# Changing a minibinder against a DUF4296 domain-containing protein

The target is a DUF4296 domain-containing protein from Ignavibacteria.

Target sequence: MKPVKKDSKIILCSLILLFFSLSCNKNKLSEDVAVKVYVEKIVVEEKYATQPDSIVFYKSKIFSKYNTSEEALKLFMYDLGFKSEFWNNFFKKADEYLIQLKKDRVID

Starting binder sequence: EEDEPISDAELIAALASLFGFPPDGDPEEIERLLRKVRPAVRLAARFTRRARRIVRGDPSLAPSRA

In silico complex, binder last:
Amino acid sequence: MKPVKKDSKIILCSLILLFFSLSCNKNKLSEDVAVKVYVEKIVVEEKYATQPDSIVFYKSKIFSKYNTSEEALKLFMYDLGFKSEFWNNFFKKADEYLIQLKKDRVID
Amino acid sequence: EEDEPISDAELIAALASLFGFPPDGDPEEIERLLRKVRPAVRLAARFTRRARRIVRGDPSLAPSRA
């Protein structure tokens, strides 16, 4: 059953507020770390697209490596999504990192 | 270099990848969210397409892989 339009708006706002409260901002991602985590996540998803168990395993290793979580990354990206000029800089850095990973043969 | 236009399906997939929103949610709510974050979602979709080309389509990095 679909929620009604007005109920969906109220539920969405409540969920957003709840997520911010649960995070407590105890492990906020820096932009440089967020770039690396995001790029490595996408690479794993594309490399192991037909192997969902491998995706889960390697994503877990990425989050552990940077001492962060998928939720922290989502919160960073959500906040970034409202700041259009910072989006270009973020993805410029992401593209540079992706090229560096290929150049260093980290990506087979 | 300029890529091919990003499809609506690629935009919806990028939205889900960025924010964890379900891609099969209410199309009207998805459209309203895309309107707010469309530039970021478009950039994310282009990045994902580039990453796919590098990971899957680079014969120098995977010359004998299936």

All structures and binding effects described here are computed, not measured.

## Trial 1: Pro23Ser, Phe47Ile, Leu61Ile

The binder changes Pro23Ser, Phe47Ile and Leu61Ile are predicted to be about neutral for affinity. Phe47, in the binder's second helix, lies against target Tyr38, Val39, Ile42, Phe91, Ala94, Asp95 and Leu98, while the smaller isoleucine reaches only Tyr38 and Asp95. New contacts from binder Ser17 to target Glu45 and binder Thr48 to target Glu46 may compensate. Neither loop change makes a lasting contact. The starting design remains the template, the best design so far.

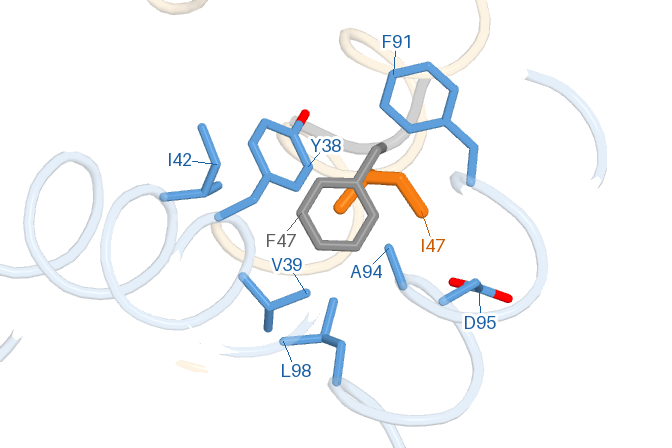
Phe47Ile near target Tyr38, Phe91, Asp95 and Leu98, with the old side chain gray, the new one orange and target residues blue. Here and below, any dashes link polar atoms that lie close in one sampled model; the description keeps to bonds found in a majority of the models.

## Trial 2: Val37His, Arg42Glu, Leu43Pro

With Val37His, Arg42Glu and Leu43Pro introduced, predicted affinity rises sharply. All lie in the second helix. Position 37 moves from target Gly81 to Phe82, and binder Pro39 gains target Phe82 and Ser84. Proline at 43 keeps target Phe91 but gives up Trp87 and Asn88, and position 42 stays off the interface. A closer fit around target Phe82 may explain the gain, though no single change can be credited. This variant becomes the template.

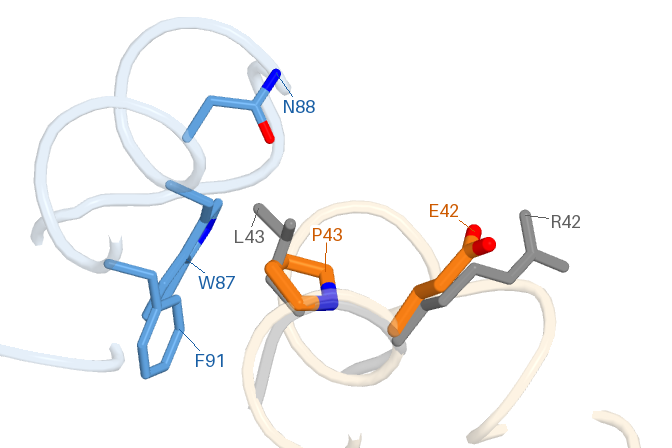
Leu43Pro and Arg42Glu, shown with target Trp87, Asn88 and Phe91.

## Trial 3: Phe47Arg, Arg52Lys, Ile54Asp

Under Phe47Arg, Arg52Lys and Ile54Asp, the modelled interaction is severely undermined. The variant cannot be placed reliably, so its contacts are unknown. In the template, Phe47 covers a largely nonpolar patch, Arg52 forms a salt bridge with target Glu46, and Ile54 rests on target Leu98, Lys102 and Ile107. Charges at 47 and 54 would probably be costly to bury. The template stands.

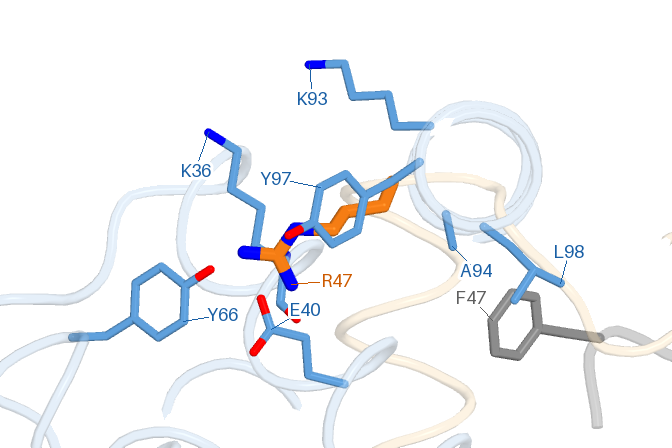
Phe47Arg laid onto the template's pose, with target Tyr66, Ala94, Tyr97 and Leu98.

## Trial 4: Pro39Arg, Arg56Lys, Asp58Gln

Per the model, Pro39Arg, Arg56Lys and Asp58Gln probably impair recognition of the target. Arginine at 39 gains a hydrogen bond to target Ser84 but loses Phe82, as do binder Lys36 and His37. Lysine at 56 drops the salt bridge to target Glu46 despite keeping the charge, and loop position 58 stays unengaged. Uncovering target Phe82 is a plausible cause, and the changes are discarded.

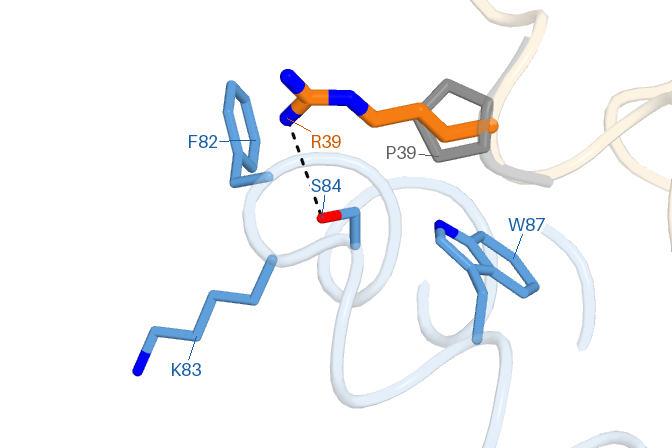
Pro39Arg beside target Phe82, Lys83, Ser84 and Trp87.

## Trial 5: Leu18Ala, Phe21Gln, Ala40Gly

Leu18Ala, Phe21Gln and Ala40Gly are predicted to reduce affinity greatly. Leu18, in the binder's first helix, spans target Tyr38, Met77 and Trp87, whereas alanine reaches only Tyr38. Glutamine at loop position 21 loses a faint contact with target Tyr78, and glycine at 40 only grazes target Trp87 and Phe91. Each change removes nonpolar surface, which likely leaves these hydrophobic groups less well covered. The template is kept.

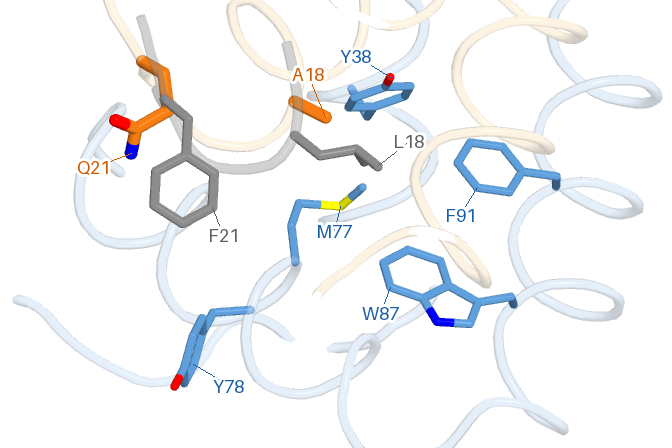
Leu18Ala and Phe21Gln with target Tyr38, Met77, Tyr78 and Trp87.

## Trial 6: Phe19Leu, Ala40Gln

With Phe19Leu and Ala40Gln in place, computed affinity falls steeply. The ring of Phe19, in the first helix, meets target Met77, Tyr78 and Trp87, but leucine keeps only Tyr78. Glutamine at 40 adds hydrogen bonds with target Gly81 and Trp87, yet binder Lys36 and Pro39 leave target Phe82. The new bonds apparently cannot repay the lost packing, and neither change is kept.

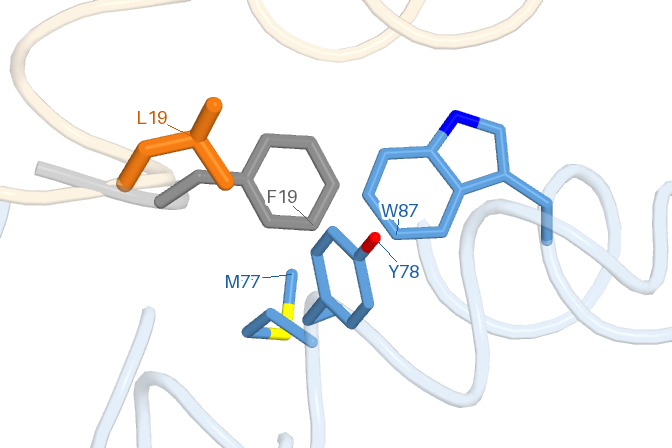
Phe19Leu facing target Met77, Tyr78 and Trp87.

## Trial 7: Ala40Gly, Ile54Leu, Arg56Ser

After Ala40Gly, Ile54Leu and Arg56Ser, the modelled interaction is essentially undisturbed. Glycine again only brushes target Trp87 and Phe91, leucine keeps target Leu98 but not Lys102 or Ile107, and serine loses the salt bridge to target Glu46. These contacts seem dispensable, which points to positions 18 and 21 in trial 5 and away from salt-bridge loss in trial 4. With no gain, the template stays.

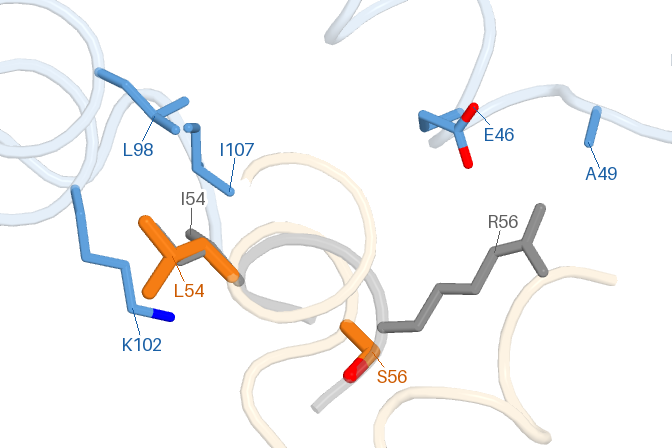
Ile54Leu and Arg56Ser with target Glu46, Leu98, Lys102 and Ile107.

## Trial 8: Phe19Leu, Ala44Met

The model suggests that Phe19Leu and Ala44Met badly impair recognition. Leucine at 19 loses target Met77 and Trp87 and hardly reaches Tyr78, while neighboring binder Leu18 loses target Tyr38 and Met77. Methionine at 44 touches target Phe91, as alanine does. Sharing Phe19Leu with trial 6 suggests that the ring anchors the first helix, although crowding by methionine could contribute. The template is unchanged.

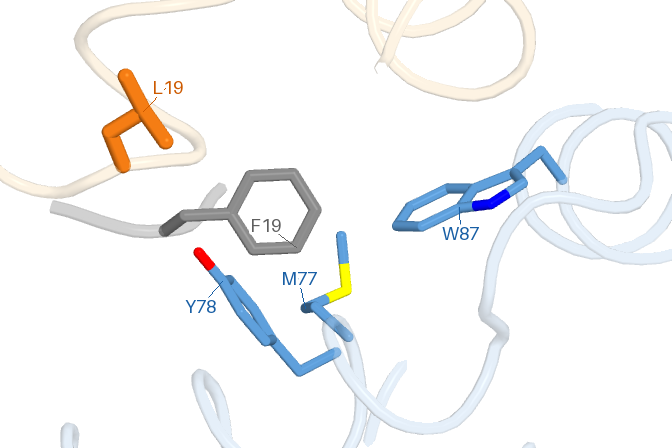
Phe19Leu alongside target Met77, Tyr78 and Trp87.

## Trial 9: Leu18Ile, Phe47Leu, Thr48Phe

Leu18Ile, Phe47Leu and Thr48Phe are predicted to be strongly affinity-reducing. Isoleucine at 18 loses target Tyr38, and leucine at 47 loses target Val39 and Leu98. Phenylalanine at 48 presses on target Ile42, which threonine only skims, and binder Pro39 leaves target Phe82 and Ser84. Since trial 1 tolerates a smaller residue at 47, branching at 18 or bulk at 48 may matter more. None is carried forward.

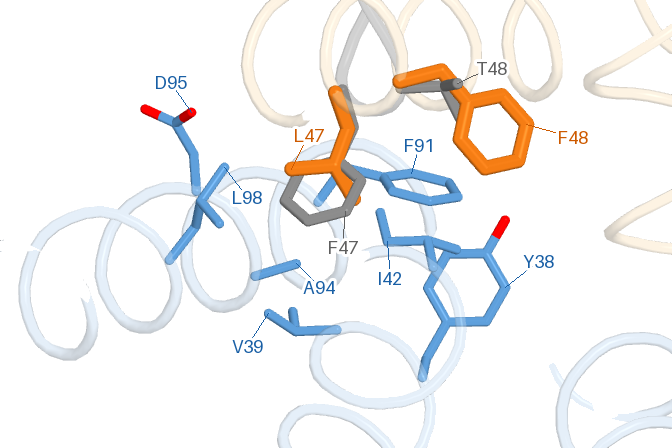
Phe47Leu and Thr48Phe with target Tyr38, Val39, Ile42, Phe91 and Leu98.

## Trial 10: Ala51Val, Asp58Ile

With Ala51Val and Asp58Ile introduced, predicted affinity holds about steady. Alanine at 51 touches only target Leu98, and valine adds Ile42, Val43 and Glu46. However, binder Val55 loses target Val43, and binder Arg56 loses its salt bridge. Position 58 still makes no lasting contact. The extra bulk seems to redistribute packing without improving it, so the template remains.

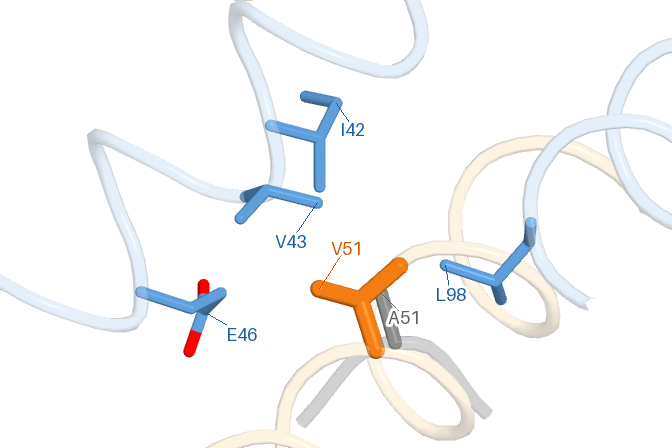
Ala51Val among target Ile42, Val43, Glu46 and Leu98.

## Trial 11: Glu4Asp, Ile30Leu, Glu31Arg

Through Glu4Asp, Ile30Leu and Glu31Arg, the modelled interaction is reinforced. Position 4 is in the binder's opening loop and the others are in its second helix. None holds a contact with the target before or after, so the contacts do not explain the gain. Leucine generally suits helices better than isoleucine, but an effect on the fold is conjecture. This variant becomes the template.

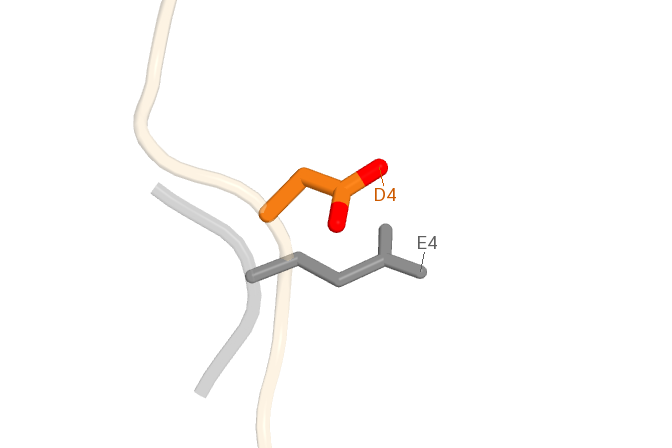
Glu4Asp, with no target residue close enough to be drawn.

## Trial 12: Glu1Ser, Ala44Gly

Per the model, Glu1Ser and Ala44Gly probably enhance recognition. The terminal residue stays off the interface. Losing the methyl group at 44 leaves only a faint contact with target Phe91, while binder Leu18 shifts from target Trp87 to Phe91 and binder Val55 gains target Ile107. Glycine may make room for closer packing, consistent with methionine's poor showing in trial 8, though neither is tested alone. Both changes join the template.

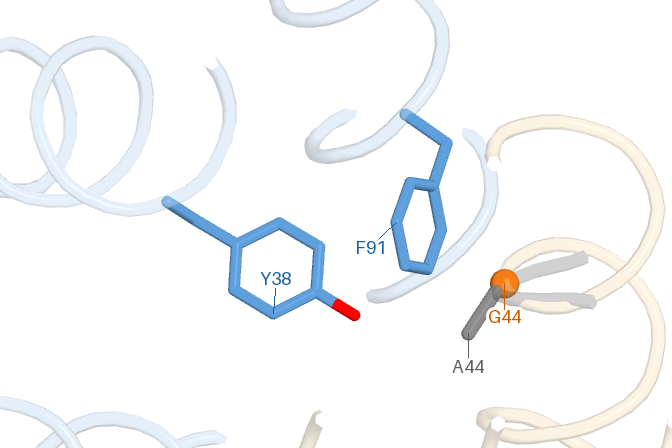
Ala44Gly next to target Tyr38 and Phe91.

## Trial 13: Ala40Phe, Phe47Tyr

Ala40Phe and Phe47Tyr are expected to lower affinity by a large margin. The binder shifts on the target. Phenylalanine at 40 adds target Gly81 and Phe82 to Trp87, but tyrosine at 47 retains only target Phe91, and binder Leu18 loses target Met77 and Phe91. The bulky ring at 40 may wedge the partners apart, or the hydroxyl at 47 may resist burial. The template is retained.

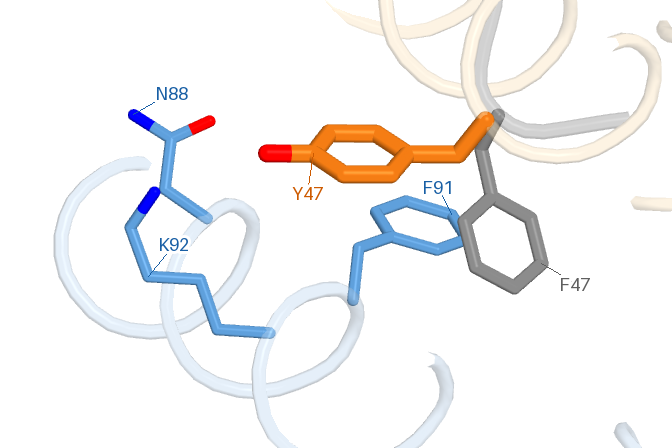
Phe47Tyr, with the old binder laid onto the new pose, near target Asn88, Phe91 and Lys92.

## Trial 14: Phe21Tyr, Pro43Leu, Ile54Leu

With Phe21Tyr, Pro43Leu and Ile54Leu made, computed affinity stays about level. Tyrosine keeps the ring against target Tyr78 and adds a hydrogen bond to it. Leucine at 43 regains target Trp87 and Asn88, leucine at 54 loses target Ile107, and binder Pro39 slips off target Phe82. Tolerance of the reversal at 43 suggests that proline alone does not account for trial 2. The template stays.

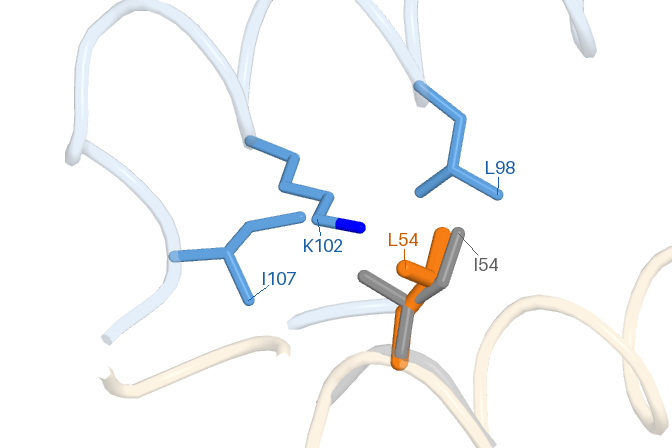
Ile54Leu beside target Leu98, Lys102 and Ile107.

## Trial 15: Phe19Thr, Gly20Glu, Ser60Pro

Owing to Phe19Thr, Gly20Glu and Ser60Pro, the predicted interaction is heavily undermined. Small, polar threonine loses the ring's hold on target Met77, Tyr78 and Trp87. Glutamate at loop position 20 forms no steady salt bridge with target Lys74, which glycine grazes, and position 60 stays unengaged. The result again suggests a need for Phe19, though replacing glycine could also strain the loop. The changes are dropped.

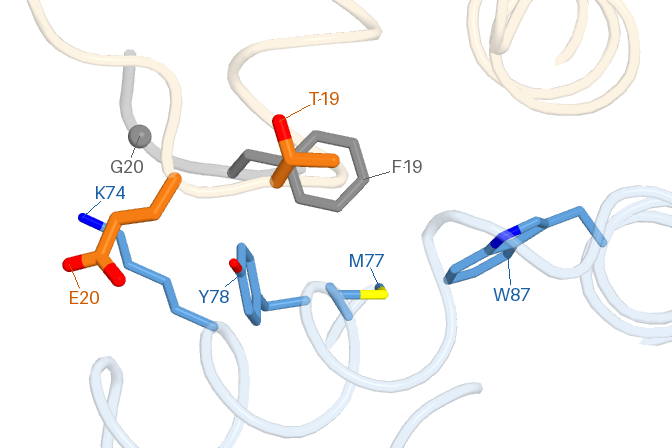
Phe19Thr and Gly20Glu with target Lys74, Met77, Tyr78 and Trp87.

## Trial 16: Pro39Leu, Val55Ile, Arg56Glu

According to the model, Pro39Leu, Val55Ile and Arg56Glu probably impair recognition severely. No trustworthy arrangement of the complex emerges. In the template, Pro39 sits on target Phe82 and Ser84, Val55 fits among target Val43, Glu46, Lys47 and Ile107, and Arg56 pairs with target Glu46. Since serine is tolerated at 56, repulsion between glutamates or poor fit at 39 or 55 seems likelier than salt-bridge loss alone. The template stands.

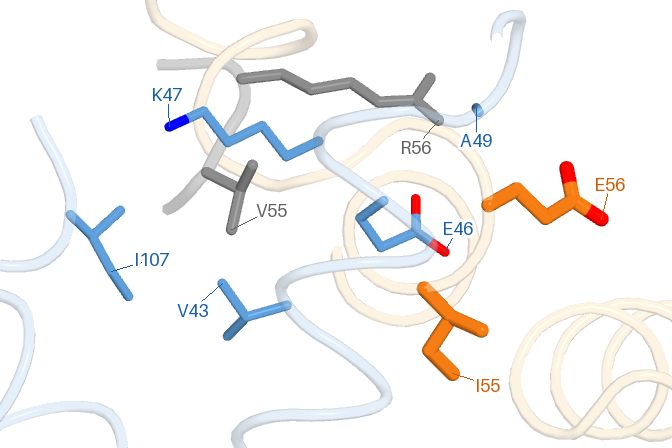
Val55Ile and Arg56Glu laid onto the template's pose, with target Val43, Glu46, Lys47 and Ile107.

## The final design and what the target wants

The best design comes from trial 12 and is predicted to bind far better than the start, with a confidently modelled interface. It carries Glu1Ser, Glu4Asp, Ile30Leu, Glu31Arg, Val37His, Arg42Glu, Leu43Pro and Ala44Gly.

Final binder sequence: SEDDPISDAELIAALASLFGFPPDGDPEELRRLLRKHRPAVEPGARFTRRARRIVRGDPSLAPSRA

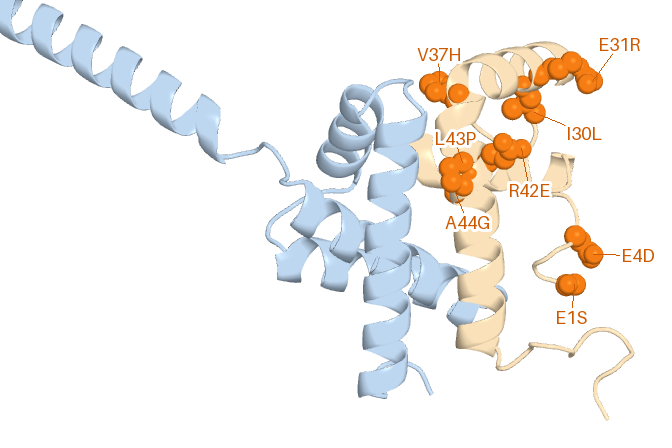
The final complex, with the target pale blue, the binder pale orange and side chains that differ from the start as orange spheres.

Because the changes come in groups, preferences at single positions are inferences. In the first helix, the predictions favor Leu18 and especially aromatic Phe19, which together cover target Tyr38, Met77, Tyr78, Trp87 and Phe91. An aromatic residue at 21 suits target Tyr78.

In the second helix, they favor Lys36, His37 and Pro39 around target Phe82, and small residues at 40 and 44 facing target Trp87 and Phe91. Position 43 accepts proline or leucine. Phe47 gives the broadest cover of the patch between target Tyr38 and Leu98, though isoleucine is tolerated in one setting. Aliphatic residues at 51, 54 and 55 extend the packing toward target Ile107. Binder Arg50 pairs with target Asp95, and Arg52 and Arg56 with target Glu46, although the Arg56 bridge appears expendable.

The predictions argue against shrinking positions 18 or 19, replacing Pro39, adding bulk at 40, 44 or 48, placing charged or polar groups at 47 or 54, and setting an acidic residue opposite target Glu46.